Researcher: How does an antibody grip a site where an exposed hydrophobic strand sits beside loops bearing acidic side chains? That is the problem posed by this bacterial ChrB C-terminal domain-containing protein.

The target sequence: MKWVTWENVGVDRMACAWLIRRFIDENAQFLFVPAGSDQLPQDAEGFDIPGTPYSHYRGHCSFHTLLHSFGLKDPVLHRLSRIVDEADTLQEIMLEPIAAGLDAICQGLRMTSDNDHEALEKGYMICEALYVQLAVEDLPAPGRSRV

The starting antibody Fv: VH: EVQLQQSGPELVKPGASVKMSCKASGYTFTDNPMHWVKQKPGQGLEWIGYIYPETDWTKYNEKFKGKATLTSDKSSSTAYMELSSLTSEDSAVYYCARGRHLQYWGQGTLVTVSA VL: DIVMTQSPATLSVTPGDRVSLSCRASQSVKNYPHWYRQKSHESPRLLIKYVFLLESGIPSRFSGSGSGSDFTLSINSVEPEDVGVYYCQNNRESLITFGSGTKLEIK

A model of the two together, with the target as the first chain:
Amino acid sequence: MKWVTWENVGVDRMACAWLIRRFIDENAQFLFVPAGSDQLPQDAEGFDIPGTPYSHYRGHCSFHTLLHSFGLKDPVLHRLSRIVDEADTLQEIMLEPIAAGLDAICQGLRMTSDNDHEALEKGYMICEALYVQLAVEDLPAPGRSRV
Amino acid sequence: EVQLQQSGPELVKPGASVKMSCKASGYTFTDNPMHWVKQKPGQGLEWIGYIYPETDWTKYNEKFKGKATLTSDKSSSTAYMELSSLTSEDSAVYYCARGRHLQYWGQGTLVTVSA
Amino acid sequence: DIVMTQSPATLSVTPGDRVSLSCRASQSVKNYPHWYRQKSHESPRLLIKYVFLLESGIPSRFSGSGSGSDFTLSINSVEPEDVGVYYCQNNRESLITFGSGTKLEIK
């Protein structure tokens, strides 16, 4: 399936692309349009584009919206959602010390990448590594494992 | 070895249109925006706009809306710019440039508008 | 729109001189500006990204500094090959604006 977002990807769109390909649509193809575009390609689903279903909602980042819209219950994903919220939006309470570091890395990946496809590819690696590390930190709680 | 090969010089009359090309090689054409930049003789650089070949979506400097039209052909890895209703103010070298930082430039296409 | 004002318009120097080229934005552009050099009859060449990051293959005598609205390109010891016109460029908010340029000449 085709997924489209605005150019110059940062932490939220990098995390969204990882979430989509990893857990929602393993055959995702990502497309980019100029920032501020008000029209989308006909056969593509928008993400992190204001006014579309998978965008910032009620003070939460687009990653959060995707996570809830697709009914993903994995507690590690919900913690990652808080990290991305704090990295990408103004939050009243900051609980995730890694959020500022993640934002800084993703800004650097944007700056050093020649295009958004390259930036997403690098961001995918960072999000995958962080997801695995967070899952290990939650081991071994008696009872329910992380999904 | 990113290379941008632009079409040759154009001598055109006022009121006409001209279409120039920028053929890309050495990278994935559809992954990168293609920018166009104007430079009048002895003057500075002026950004015209860009196209995303993957989607054919464009963004223009307001100054060039209605003057310049950007298109692309994915099968030939070629970007195009058409200039309409030419006047002497359109006499310039036009560059294509690739990527977020305009790090790769074509050699330029000279357009001369002469009666 | 953001206007990028460069000064001086022309700078005539002797090889070995240290020079500084100024670029001022009409409003804050954070650390987005890039610097380009255009030699006579050539395409522009990217020298510096994001105020201070030298592009691969650019000699270390080039450096950039500044933040917000005031930016400087410095050449520690000018060489004859450095002749050309230098442009600063803003790309904040995906709207590209070039400065008016500084022409560097050798006496």

Modeller: The structures are computer models, and every effect on binding is predicted from them rather than measured. Numbering is sequential along each chain, not by an antibody scheme. Each candidate is compared with the best design so far, the incumbent.

Researcher: Heavy-chain Arg100 in CDR-H3 salt-bridges target Asp116 and hydrogen-bonds to Asn8 and the backbones of Arg110, Ser113 and Asp114. Does R100K weaken or strengthen binding?

Modeller: Neither; predicted binding is steady, so the incumbent stays. Lysine keeps only the bonds to target Asn8 and Arg110. Its positive charge may suffice beside this acidic loop.

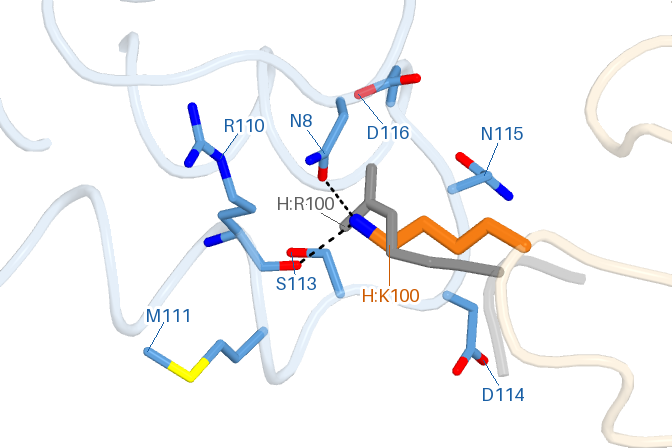
Heavy-chain R100K, with the old side chain gray, the new one orange and target residues, including Asn8, Arg110 and Asp116, blue. The close-ups each come from a single predicted structure, whose polar contacts are dashed; a bond that most other predictions lack is treated as absent in the text.

Researcher: Heavy-chain Asn32 in CDR-H1 rests against target Asn115 and hydrogen-bonds to it. Is the N32E candidate a worse binder than the incumbent?

Modeller: Yes, it is predicted to bind worse. Glutamate keeps those contacts, but among other shifts, heavy-chain Arg98 loses its salt bridge to target Asp114. Added negative charge probably suits this loop poorly.

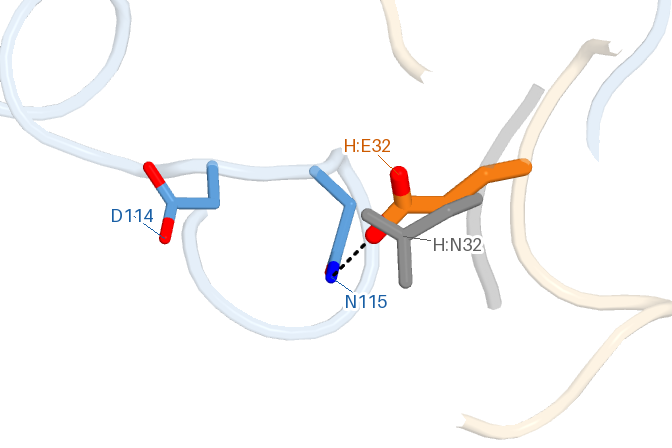
Heavy-chain N32E beside target Asp114 and Asn115.

Researcher: Heavy-chain Thr58 in CDR-H2 just grazes target Pro34. Would T58I be a gain or a loss?

Modeller: Neither one, in the predictions. Isoleucine makes no lasting target contact, so its extra hydrophobic surface apparently goes unused.

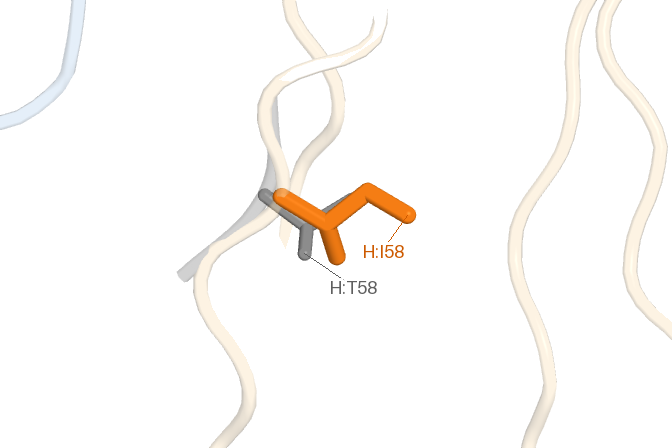
Heavy-chain T58I, with no target residue close enough to draw.

Researcher: Heavy-chain Gln103 in CDR-H3 hydrogen-bonds to target Asp114. Could Q103H boost binding?

Modeller: No, binding is expected to stay level. Histidine loses steady contact with the target, which suggests that glutamine's bond contributes little.

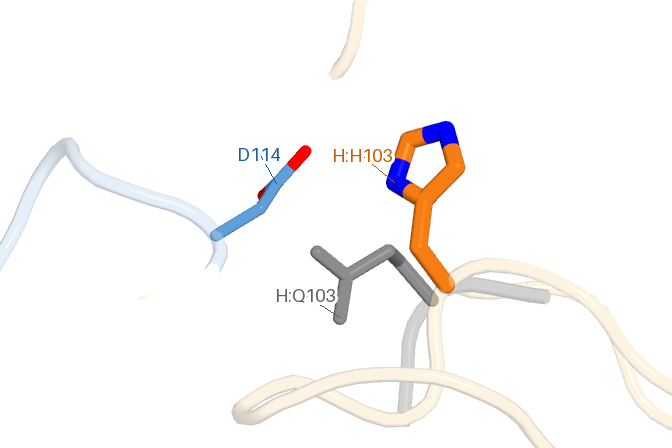
Heavy-chain Q103H near target Asp114.

Researcher: Back at heavy-chain Asn32, the partner of target Asn115, does N32I disrupt association?

Modeller: Yes, modelled association is weaker. Isoleucine still lies against target Asn115, but its side chain cannot hydrogen-bond, a likely drawback in these polar surroundings.

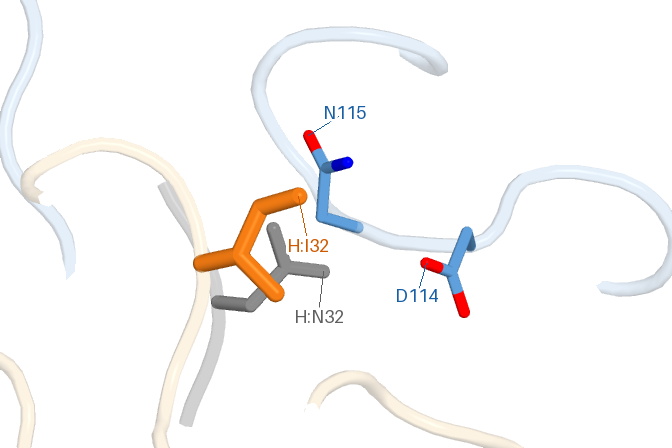
Heavy-chain N32I beside target Asp114 and Asn115.

Researcher: Heavy-chain Arg98 in CDR-H3 forms that salt bridge to target Asp114. Does R98S weaken or strengthen binding?

Modeller: Neither; computed binding holds steady. Serine has no stable target contact, and heavy-chain Gln103 also lets go of target Asp114. The contacts don't explain why these losses are tolerated.

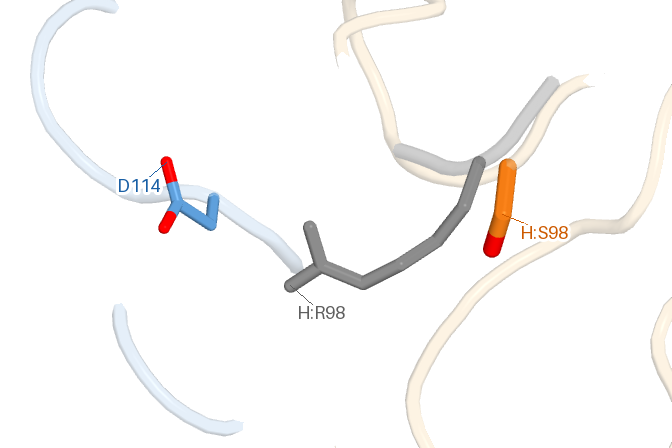
Heavy-chain R98S near target Asp114.

Researcher: Light-chain Tyr50 in CDR-L2 leans on target Met111. Does Y50W make a worse binder than the incumbent?

Modeller: No, it is predicted to bind about the same. Tryptophan keeps that packing and hydrogen-bonds to the methionine's backbone, while heavy-chain His101 gains a bond to the backbone of target Ser113. These bonds may only repay the cost of displacing water.

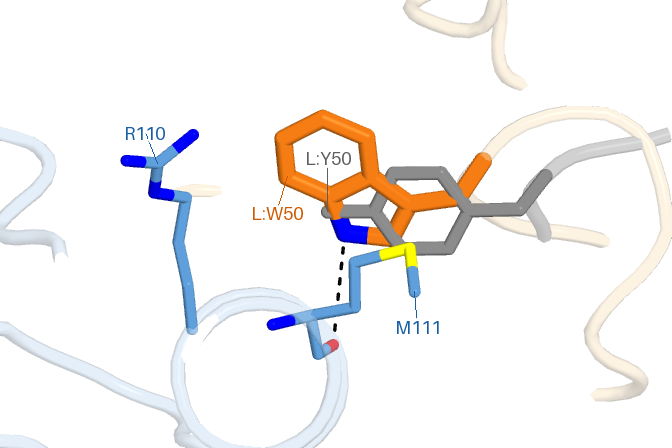
Light-chain Y50W beside target Arg110 and Met111.

Researcher: Would T58V be a gain or a loss, where heavy-chain Thr58 brushes target Pro34?

Modeller: Neither is predicted. Valine, like isoleucine, finds no steady partner on the target, so this position seems peripheral.

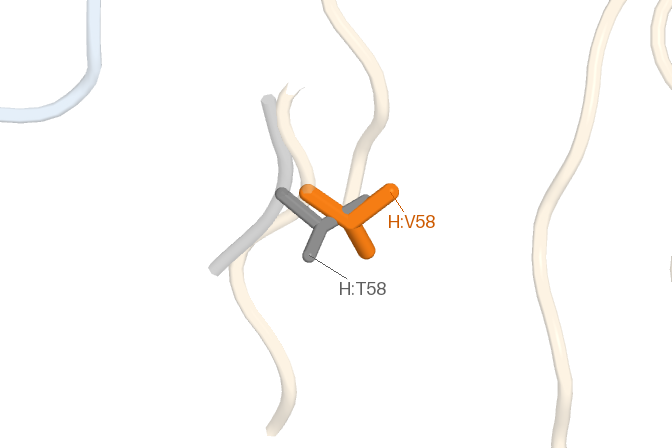
Heavy-chain T58V, with no target residue near enough to show.

Researcher: Could R98I, which replaces the heavy-chain arginine paired with target Asp114, boost binding?

Modeller: No, it likely reduces binding, according to the prediction. The modelled pose is too uncertain to assign contacts. Since serine is tolerated, isoleucine's branched, nonpolar bulk is a likelier cause than the missing charge.

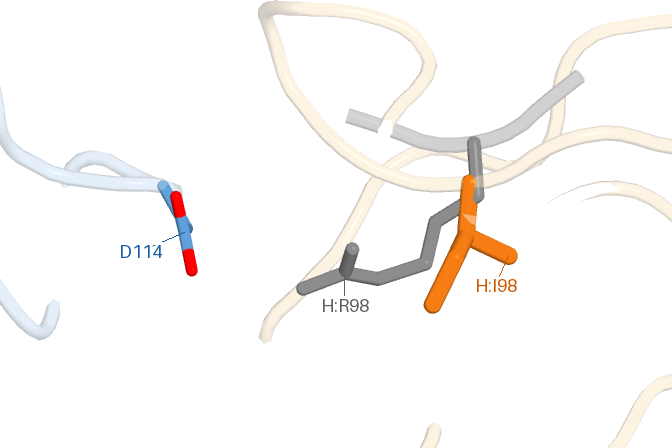
Heavy-chain R98I with target Asp114.

Researcher: Light-chain Ser94 in CDR-L3 hydrogen-bonds to target Glu7. Does S94T disrupt association?

Modeller: No, predicted association is essentially unaffected, and the starting design remains the incumbent. Threonine loses the bond and only skims target Ala35, so that bond looks dispensable.

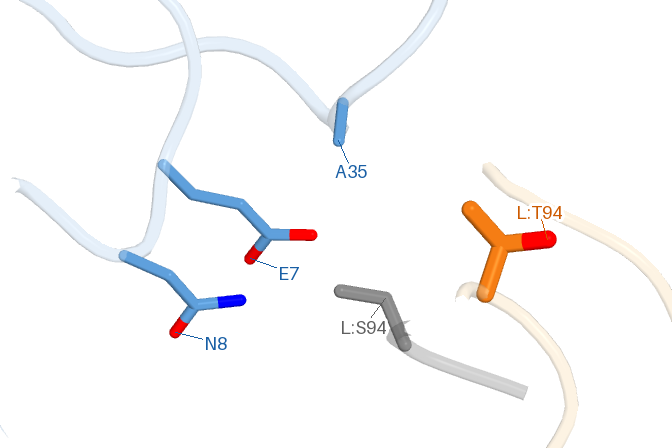
Light-chain S94T near target Glu7, Asn8 and Ala35.

Researcher: Heavy-chain Trp57 in CDR-H2 spreads across target Val33, Pro34, Ser37, Gln39, Leu40 and Pro41. Does W57I weaken or strengthen binding?

Modeller: It greatly strengthens predicted binding, and this candidate becomes the incumbent. Isoleucine touches only target Val33, Pro34 and Gln39, and heavy-chain Arg100 loses its bond to target Ser113. The contacts alone don't explain the gain. Perhaps a compact aliphatic group fits against the valine and proline more comfortably than a broad indole ring.

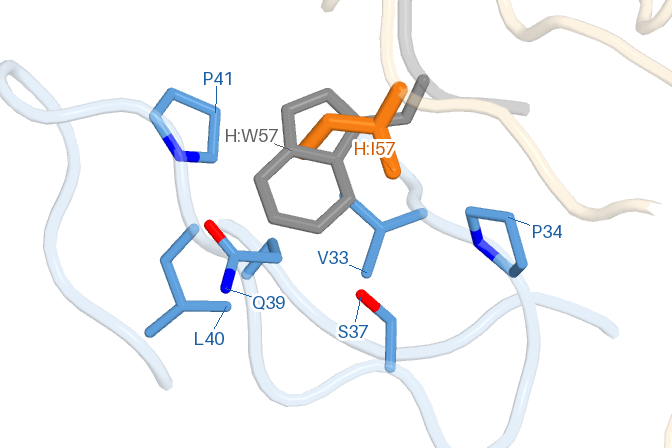
Heavy-chain W57I with target Val33, Pro34, Gln39 and their neighbours.

Researcher: With W57I carried forward, heavy-chain Gln103 still hydrogen-bonds to target Asp114. Is the Q103N candidate a worse binder than the incumbent?

Modeller: No, it is predicted to bind better, so the incumbent now carries both swaps. Asparagine keeps the bond to target Asp114. Being shorter, it may give up less freedom of movement in making it.

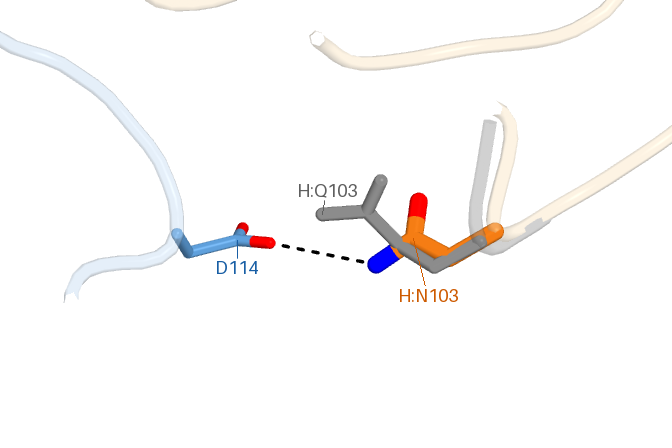
Heavy-chain Q103N near target Asp114.

Researcher: In this incumbent, heavy-chain Tyr52 in CDR-H2 hydrogen-bonds to target Glu7 and nestles against it, Phe32, Val33 and Pro34. Would Y52S be a gain or a loss?

Modeller: A predicted loss. Serine scarcely reaches target Phe32. Heavy-chain Asn32 and Ile57 pick up contacts, but these apparently cannot replace the ring's packing and its hydroxyl's reach.

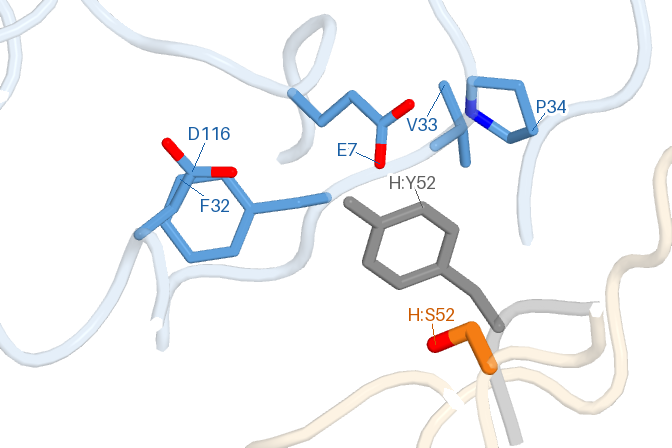
Heavy-chain Y52S with target Glu7, Phe32, Val33 and Pro34.

Researcher: Heavy-chain Arg98 still pairs with target Asp114. Could R98W boost binding?

Modeller: No, it is expected to reduce binding. Tryptophan makes no stable target contact, and heavy-chain Asn103 loses its bond to target Asp114. As with isoleucine, nonpolar bulk may be the trouble.

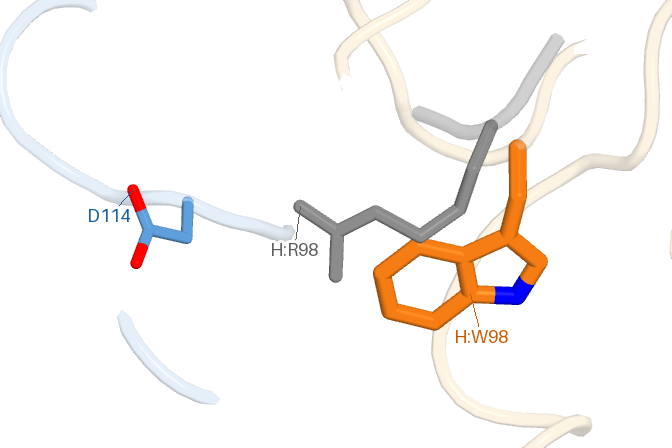
Heavy-chain R98W near target Asp114.

Researcher: Y52G removes the heavy-chain ring that meets target Glu7 and Phe32 through Pro34. Does it disrupt association?

Modeller: Yes, computed association suffers. Glycine has no lasting target contact, although heavy-chain Asn32 and Ile57 again gain some. Together with serine's result, this suggests that small residues leave the space poorly filled.

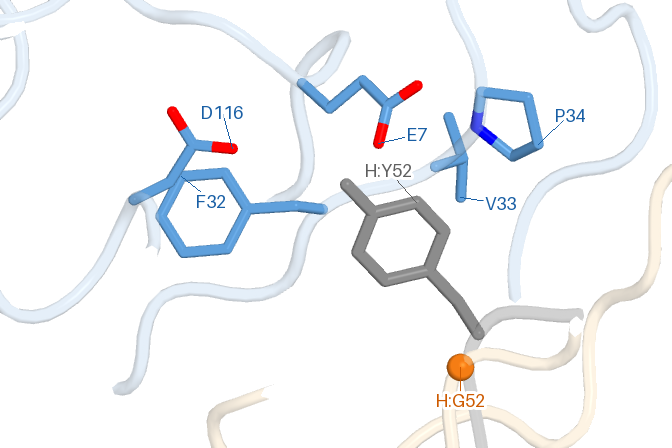
Heavy-chain Y52G with target Glu7, Phe32, Val33 and Pro34.

Researcher: The incumbent's heavy-chain Asn32 touches target Asn115 without a hydrogen bond. Does N32Y weaken or strengthen binding?

Modeller: Neither; predicted binding is steady, and the swap is not kept. Tyrosine lies against target Asp114 and Asn115 and hydrogen-bonds to the latter. It may be tolerated because, like asparagine, it is uncharged yet able to hydrogen-bond.

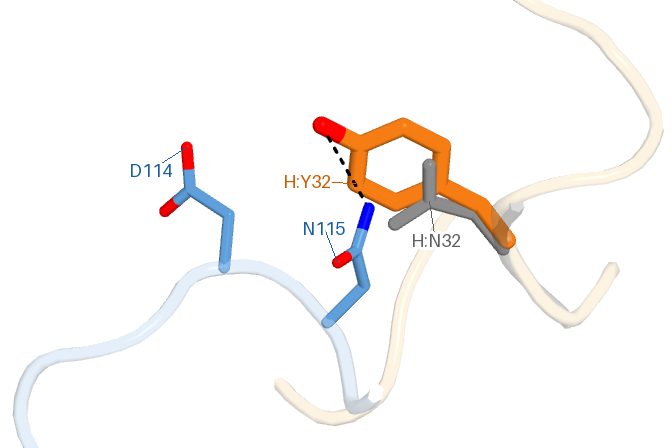
Heavy-chain N32Y beside target Asp114 and Asn115.

Researcher: Which design is best overall?

Modeller: The one with heavy-chain W57I and Q103N. It is predicted to bind far better than the start, and its interface is modelled with confidence.

Its sequence: VH: EVQLQQSGPELVKPGASVKMSCKASGYTFTDNPMHWVKQKPGQGLEWIGYIYPETDITKYNEKFKGKATLTSDKSSSTAYMELSSLTSEDSAVYYCARGRHLNYWGQGTLVTVSA VL: DIVMTQSPATLSVTPGDRVSLSCRASQSVKNYPHWYRQKSHESPRLLIKYVFLLESGIPSRFSGSGSGSDFTLSINSVEPEDVGVYYCQNNRESLITFGSGTKLEIK

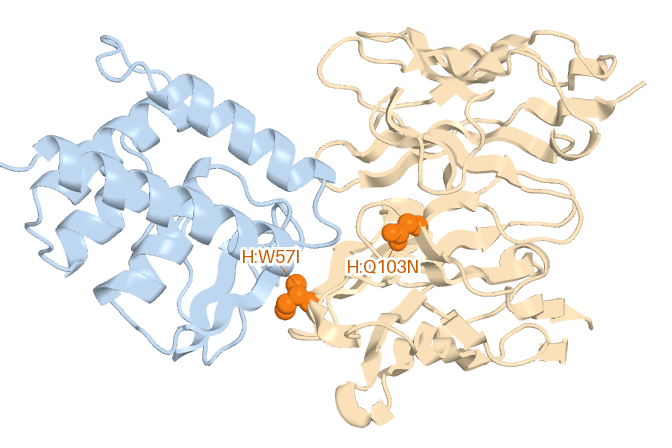
The whole final complex, with the target pale blue, the binder pale orange and the side chains changed by heavy-chain W57I and Q103N as orange spheres.

Researcher: What does this target want from a binder?

Modeller: Along target Leu31 through Pro34, the predictions favor close packing by CDR-H2, with the compact heavy-chain Ile57 in preference to tryptophan and the aromatic Tyr52 retained. Heavy-chain Tyr50 and Thr55 also make contact there but are untested.

At the acidic loop around target Asp114, they favor a short amide at heavy-chain 103 and an uncharged hydrogen-bonding residue at heavy-chain 32. Heavy-chain Arg98 and Arg100 supply salt bridges, though serine at 98 or lysine at 100 does about as well. The swaps at heavy-chain 58 and light-chain 50 and 94 change little.

On the heavy chain, the predictions argue against very small residues at 52, bulky hydrophobic ones at 98, and glutamate or isoleucine at 32. Fit appears to matter more than simply adding contacts.